Researcher: The target is a bacterial adenylate kinase: MSVSRYSIVLLGAVGVGKGTQAKKLVDALKVPQISTGDILRAEVQAQTELGKQVQEIMGRGELVADDLLIELVRSRLKKPDTARGAIYDGFPRTVPQADALEHLLAEEGLPTPLVISIEVPDEEIVGRLASRRVCLNCGATFNLTTDESAILSHKCPDGKPAMIVQRDDDKPETVHKRLQVYREKTAPLLDYYKRKRALKTVSGVGTANEVFARVLIELDGSVE

The starting binder is: QMSLEEKRRLFQEVYNRLLDHFFERYEELLDAGGGDPESLKKFRKFYRRYKRLLKKRYEEIFR

Modelled complex:
Amino acid sequence: MSVSRYSIVLLGAVGVGKGTQAKKLVDALKVPQISTGDILRAEVQAQTELGKQVQEIMGRGELVADDLLIELVRSRLKKPDTARGAIYDGFPRTVPQADALEHLLAEEGLPTPLVISIEVPDEEIVGRLASRRVCLNCGATFNLTTDESAILSHKCPDGKPAMIVQRDDDKPETVHKRLQVYREKTAPLLDYYKRKRALKTVSGVGTANEVFARVLIELDGSVE
Amino acid sequence: QMSLEEKRRLFQEVYNRLLDHFFERYEELLDAGGGDPESLKKFRKFYRRYKRLLKKRYEEIFR
């Protein structure tokens, strides 16, 4: 009968748990997640002409241009699984990208975005990233405070010994700088969505389920 | 010991995990202001490391 449609943008600095909330929303609302990283990864994995172009761009030490990312999102929105909308993670990041998304959604008859900014105090983010570890051999990630047994038992897929390290950019001084850059880069985007009365702020403190409950409250309050 | 098909499956799993890790880092680099010369230099270095690791794992699996 009637079909709910969703255009939900998740914003949040590194360490707020944005990806976990995106996955929970996908599961609850049965709409896909759209991230430019996932789209690019899929093209590279499938070795499409675009995936080959992306690998060449990255091999030159360049980043994929915004115009290409916008067209990737446009192409993604033509797939049948996005007919009821999507959860946007990692896009938009800039006001021009947000304007582009507005036009793409209108073209597809999808609602304007509800934007949920997940916020965690800086000191807590610093602590979360200080506990993050990554295996250099396979890329698996861990949290020292919650995943101790998983770290100790970790075996890389090909049987190689784990090489569990802290990333250099997870060190406290670097994390503070990353957070400052994030806030400076994101401020215009937050203002853009605030002016459109589309922005909701949610605390990312607590368990993943507690944060998700807050996200759902904002979703219910915004359905009109 | 492993069949060719088992080796292909293992490599696909390794490839997918490394690719996930690579694009997670790409997204974080963009969030950290990713268009400046120092960030691009770090990204190129990371990309080269990723490519070398992937090649090394391929050779080890199909040895």

Modeller: Every structure here, and every verdict on whether a mutation strengthens, weakens or preserves binding, is computed rather than measured.

Researcher: The first step mutates the binder with Arg25Ser+Leu40Ser. Arg25 lies against target Arg167 despite their like charges, and binder Leu40 touches target Leu63. Does this reduce predicted affinity?

Modeller: Yes, it reduces it, and the binder can no longer be placed reliably. Small serines may give up useful packing, but either mutation could be responsible. The starting design remains the baseline.

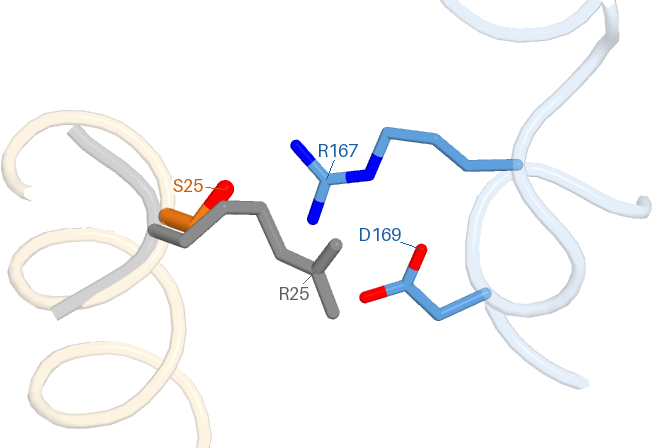
Arg25Ser near target Arg167 and Asp169, with the old side chain gray, the new one orange and target residues blue. The close-ups each come from a single predicted structure, whose polar contacts are dashed; the text counts only contacts that most of the models share.

Researcher: Binder Phe23 nestles among target Gly37, Leu40, Arg41, Val44 and Met58, while Arg44 touches target Gly61. What happens with Phe23Glu+Arg44Ser?

Modeller: Binding is predicted to deteriorate, so the baseline stays. No dependable pose emerges. Putting a carboxylate into a largely nonpolar patch is a plausible cause, though the serine may contribute.

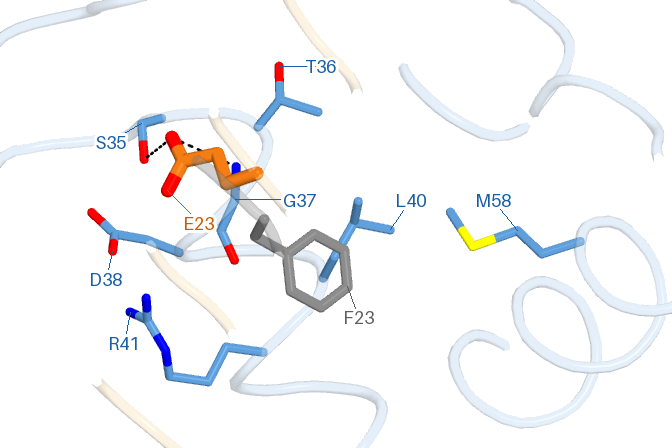
Phe23Glu among target Gly37, Leu40, Arg41 and Met58.

Researcher: Binder Tyr26 contacts target Leu40, Met58 and Leu63 and hydrogen-bonds to the Val64 backbone. Asp31 forms a salt bridge with target Arg93. Tyr26Arg+Asp31Gly would impair recognition: true?

Modeller: True, predicted recognition is far poorer, and the pair is dropped. The binder's position becomes uncertain. Losing the aromatic ring and the salt bridge could both matter, and glycine may loosen the helix.

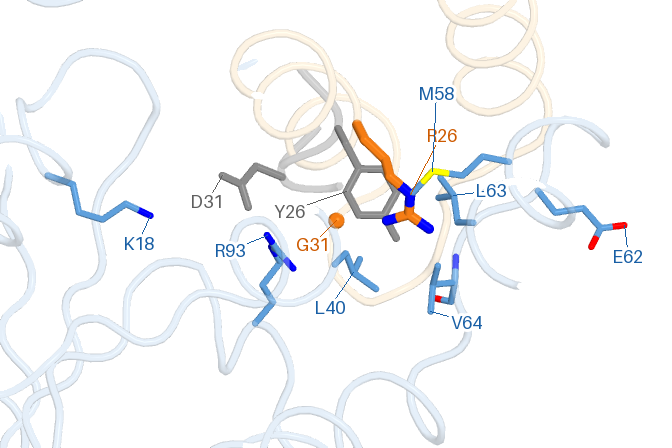
Tyr26Arg+Asp31Gly laid onto the earlier pose, near target Met58, Val64 and Arg93.

Researcher: Binder Arg17 grazes target Cys138 and Pro157, and Leu30 rests on target Leu63 and Arg93. Does Arg17Lys+Leu30Arg compromise modelled binding?

Modeller: No, it roughly matches the baseline, which stays. Lys17 remains marginal. Arg30 hydrogen-bonds to the target's Val64 backbone and pairs with Asp66, but repulsion from Arg93 may cancel those gains.

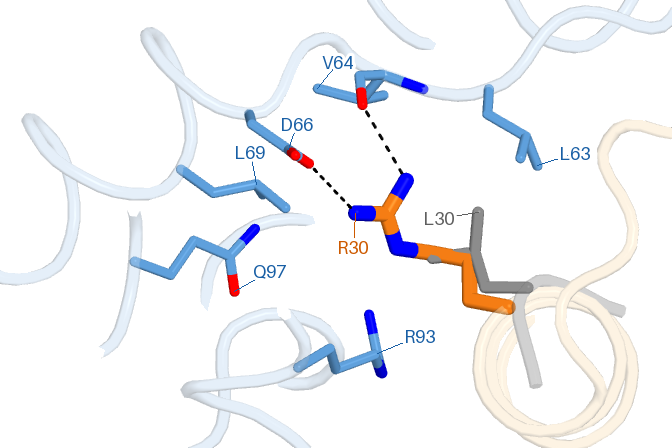
Leu30Arg beside target Leu63, Val64, Asp66 and Arg93.

Researcher: Binder Glu24 only brushes target Arg132, and binder Leu40 sits against target Leu63. Does Glu24Asp+Leu40Arg reduce predicted affinity?

Modeller: No, it raises it greatly, and this becomes the baseline. Asp24 has no lasting target contact, while Arg40 and binder Leu29 meet target Gly61. Binder Tyr26 trades its packing against target Leu63 for a hydrogen bond to the Glu62 backbone. A better fit along that target loop may explain the gain, but neither mutation can be credited alone.

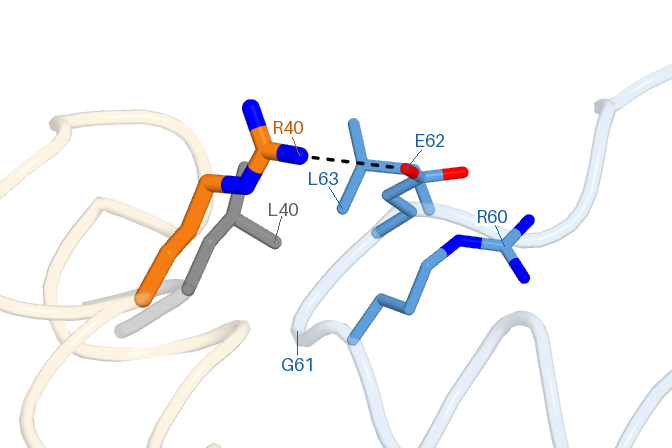
Leu40Arg beside target Arg60, Gly61, Glu62 and Leu63.

Researcher: Binder Phe22 touches target Met58, and Lys45 has no regular partner on the target. What happens with Phe22Leu+Lys45Arg?

Modeller: Predicted binding improves, and both mutations are carried forward. Leu22 keeps the Met58 contact, so a ring seems unnecessary there, and Arg45 remains unengaged. Binder Arg44 replaces Arg40 and Leu29 against target Gly61, and Glu27 loses its salt bridge to target Arg93. These shifts don't clearly explain the improvement.

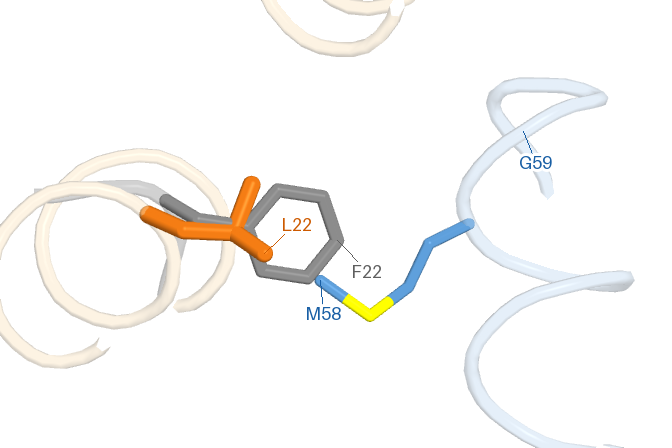
Phe22Leu beside target Met58 and Gly59.

Researcher: Binder Leu10 touches target Pro157 and Asp158. Glu28 contacts target Val14 and pairs with Arg132, Arg167 and Arg178, close to Asp169. Would Leu10His+Glu28Arg impair recognition?

Modeller: No, computed recognition stays about steady, and the baseline is unchanged. His10 disengages, and Arg28 pairs with target Asp169. New salt bridges from binder Arg17, Asp24 and Glu27 to target Asp158, Arg167 and Arg93, respectively, may compensate for those lost.

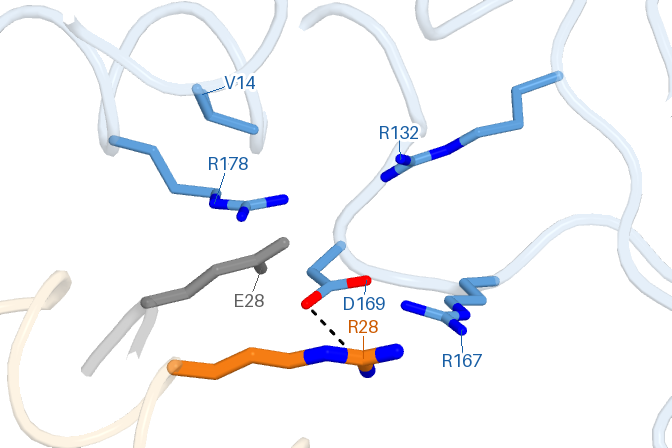
Glu28Arg among target Arg132, Arg167, Asp169 and Arg178.

Researcher: Binder Arg25 lies against target Arg167 and pairs with Asp169, while Glu28 holds the target's arginine cluster. Does Arg25Glu+Glu28Asp compromise binding?

Modeller: No, it is predicted to be about level with the baseline, and isn't adopted. Glu25 attracts target Arg167 but sits near the negative Asp169. The shorter Asp28 keeps Arg167 and Arg178 but loses Arg132. With both charges on this patch, a reversal seems to exchange one attraction and repulsion for another.

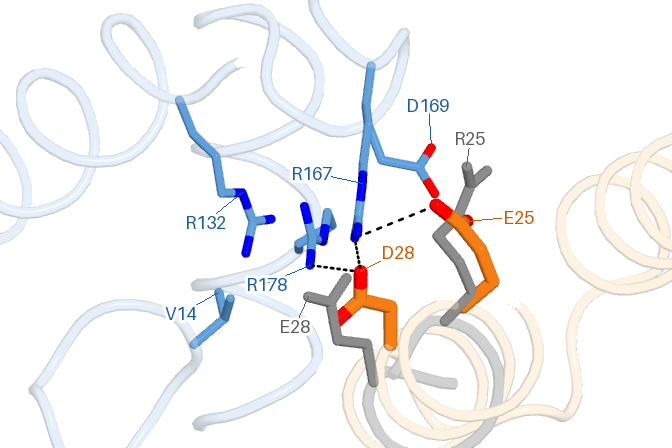
Arg25Glu+Glu28Asp near target Arg132, Arg167, Asp169 and Arg178.

Researcher: Binder Glu27 rests on target Gly37, near Asp38, and Glu28 has its arginine partners. Does Glu27Phe+Glu28Lys reduce affinity?

Modeller: Yes, predicted affinity falls, so the baseline holds. The pose shifts: Phe27 still touches Gly37 and Lys28 pairs with target Asp169 near Arg167 and Arg178, but some packing against target Pro157 and Asp158 disappears. Since a positive residue at binder position 28 is tolerated in another pairing, the bulky phenylalanine is the likelier cause, though it isn't isolated.

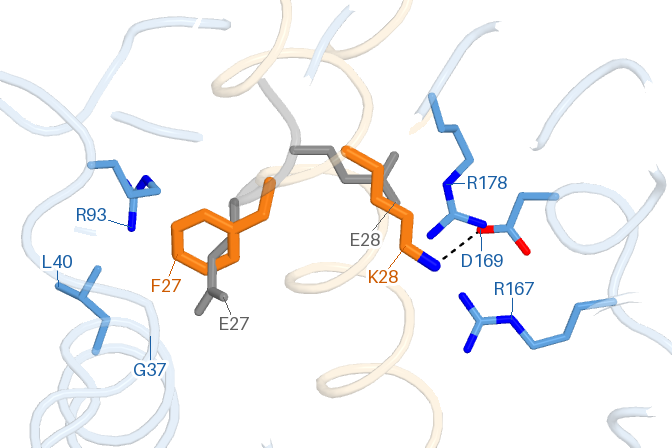
Glu27Phe+Glu28Lys near target Gly37, Arg167, Asp169 and Arg178, with the old binder laid onto the new pose.

Researcher: Binder Asn16 hydrogen-bonds to target Gln45 and, through its backbone, to Arg41. Lys42 just reaches target Thr174. What happens with Asn16Glu+Lys42Arg?

Modeller: Binding is expected to improve, making this the baseline. Glu16 preserves those hydrogen bonds, and Arg42 settles against target Asp169. That contact may help, as may glutamate's greater preference for helices, but the contributions can't be separated.

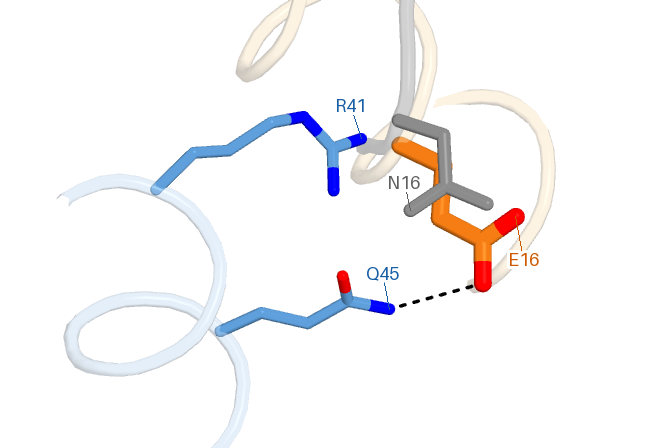
Asn16Glu beside target Arg41 and Gln45.

Researcher: Binder Phe43 leans on target Met58, while Phe46 makes no consistent target contact. Phe43Leu+Phe46His would impair recognition: true?

Modeller: True according to the prediction, so neither is kept. Leu43 touches target Met58 and Gly61, and His46 stays off the interface. Binder Tyr26 loses its hydrogen bond to target Glu62 and its packing against Val64. The phenylalanines may help hold the binder's helices in a shape that fits this loop.

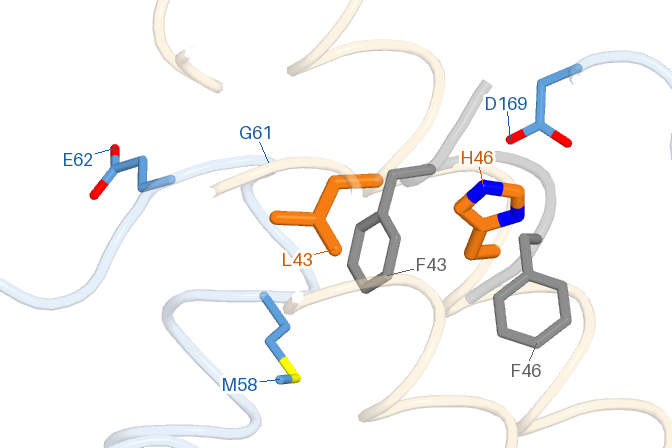
Phe43Leu+Phe46His with target Met58, Gly61, Glu62 and Asp169.

Researcher: Binder Phe23 now contacts target Leu40, Arg41, Val44 and Met58, and Glu27 lies on target Gly37. Does Phe23Ala+Glu27Ser compromise binding?

Modeller: Yes, modelled binding is weaker, and the baseline stands. Ala23 reaches only Arg41, while Ser27 hydrogen-bonds to the Gly37 backbone. That bond probably can't repay the loss of the ring's hydrophobic packing.

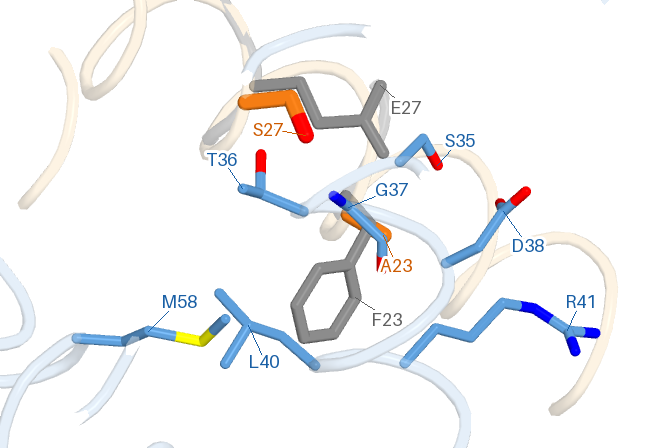
Phe23Ala+Glu27Ser near target Gly37, Leu40, Arg41 and Met58.

Researcher: Binder Ala32 skims target Val181, Tyr182 and Lys185, and Phe43 touches target Met58. Does Ala32Leu+Phe43Leu reduce affinity?

Modeller: Yes, predicted affinity drops sharply, and the pair is discarded. Leu32 presses against target Arg178 and Tyr182, while Leu43 leaves Met58 for Gly61. Extra bulk at position 32 may push the binder out of register. Both variants containing Phe43Leu fare worse, although neither tests it alone.

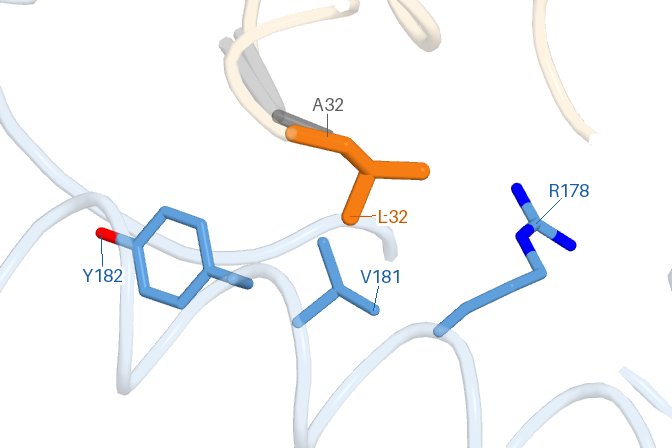
Ala32Leu beside target Arg178, Val181 and Tyr182.

Researcher: Binder Val14 touches target Asp158, and Leu18 touches target Cys138. What happens with Val14Ile+Leu18Gln?

Modeller: Predicted binding stays about level, leaving the baseline as it is. Ile14 keeps the Asp158 contact, and Gln18 hydrogen-bonds to the backbone of target Asn137. A polar contact apparently can stand in for packing here.

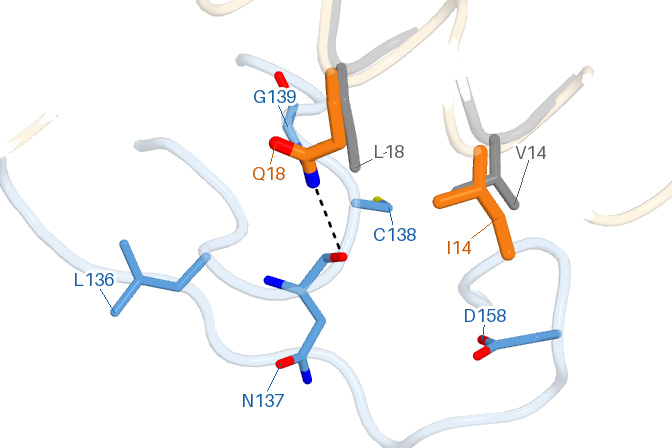
Val14Ile+Leu18Gln near target Asn137, Cys138 and Asp158.

Researcher: Binder Tyr26 lies against target Met58 and Val64 and hydrogen-bonds to the Glu62 and Val64 backbones. Arg44 contacts target Arg60 and Gly61. Would Tyr26Ser+Arg44Met impair recognition?

Modeller: Yes, the predicted impairment is severe, so the baseline is retained. Met44 still meets the target at Gly59 and Gly61, but Ser26 scarcely reaches Met58. Serine has a hydroxyl too, yet presumably needs the length of tyrosine's ring to deliver it to the loop.

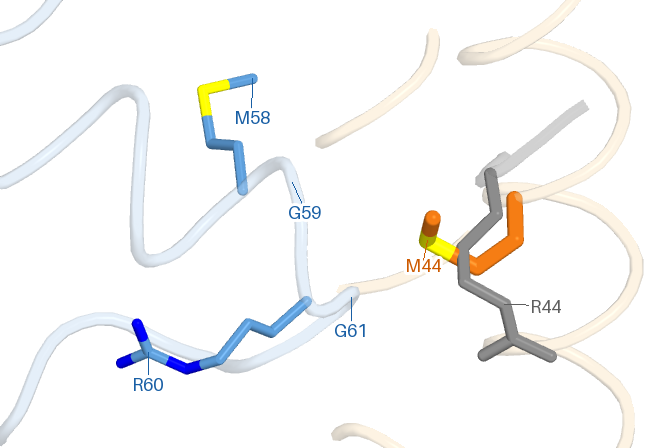
Arg44Met beside target Met58, Gly59, Arg60 and Gly61.

Researcher: Binder Glu16 hydrogen-bonds with target Arg41 and Gln45, and Leu19 rests against both. Does Glu16Trp+Leu19Tyr compromise binding?

Modeller: Yes, computed binding weakens, and neither mutation stays. Trp16 touches Gln45 without a hydrogen bond. Tyr19 bonds to the Arg41 backbone and contacts target Val44, which binder Phe23 loses. The larger rings may crowd this target helix, outweighing new salt bridges from binder Asp24 and Glu27 to Arg41.

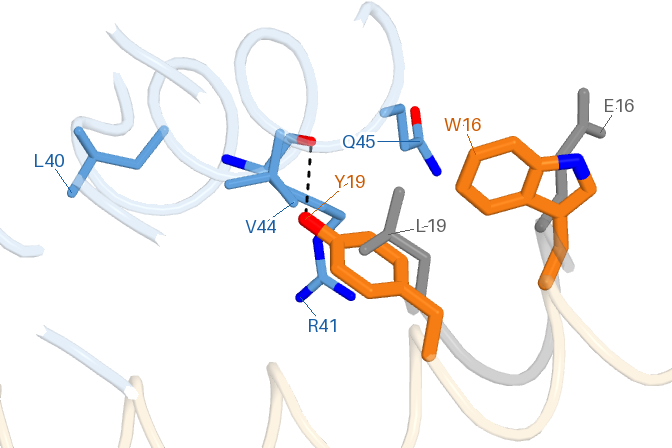
Glu16Trp+Leu19Tyr beside target Leu40, Arg41, Val44 and Gln45.

Researcher: With binder Phe23 against target Leu40, Arg41, Val44 and Met58, and Glu27 on target Gly37, does Phe23Asp+Glu27Asp reduce affinity?

Modeller: Yes, predicted affinity falls steeply, and the baseline stays. There is no trustworthy pose to read contacts from. Burying a charge in the ring's place is probably costly, and aspartates also tend to destabilize helices.

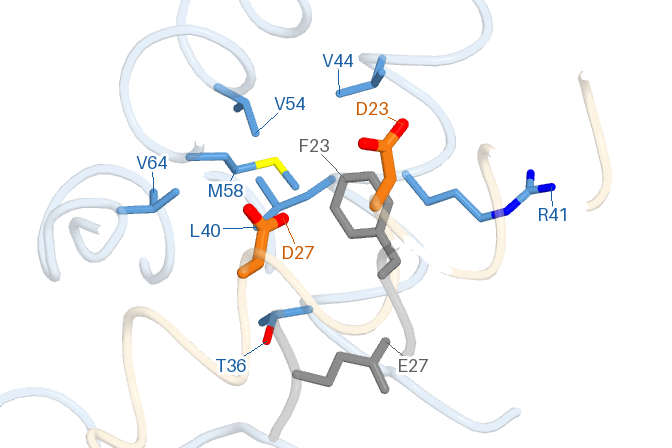
Phe23Asp+Glu27Asp laid onto the earlier pose, near target Leu40, Arg41, Val44 and Met58.

Researcher: Which design is best overall?

Modeller: The one carrying Glu24Asp+Leu40Arg, Phe22Leu+Lys45Arg and Asn16Glu+Lys42Arg. It is predicted to bind far better than the start, with a confidently modelled interface. Its sequence is: QMSLEEKRRLFQEVYERLLDHLFDRYEELLDAGGGDPESRKRFRRFYRRYKRLLKKRYEEIFR

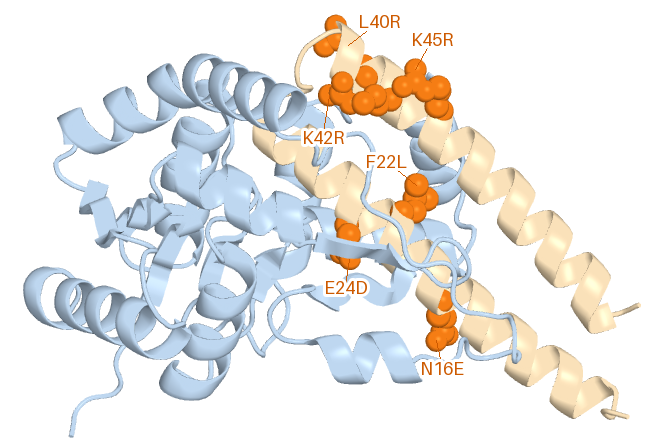
The final complex, with the target pale blue, the binder pale orange and side chains that differ from the start as orange spheres.

Researcher: What does this target want from a binder?

Modeller: The predictions favor an aromatic center around target Met58: binder Phe23 against target Leu40 and Val44, Tyr26 reaching the target's Glu62 and Val64 backbones, and Phe43 alongside, with leucine sufficient at 22. Around it, they favor binder Glu16 and Leu19 facing target Arg41 and Gln45, a small residue at 32, and Asp24 with arginines at 40, 42 and 45, though of those last four only Arg42 ends up steadily touching the target. Binder Asp20, Asp31 and Arg57 supply salt bridges to target Arg41, Arg93 and Asp158.

Binder positions 25 and 28 face mixed charges and can accept either sign, and 10, 14, 17, 18 and 30 show some latitude. The predictions disfavor small or charged replacements at 23 and 26, and variants with added bulk at 16, 19, 27 or 32 or with leucine at 43. Because every mutation comes in a pair, each single-position preference remains an inference.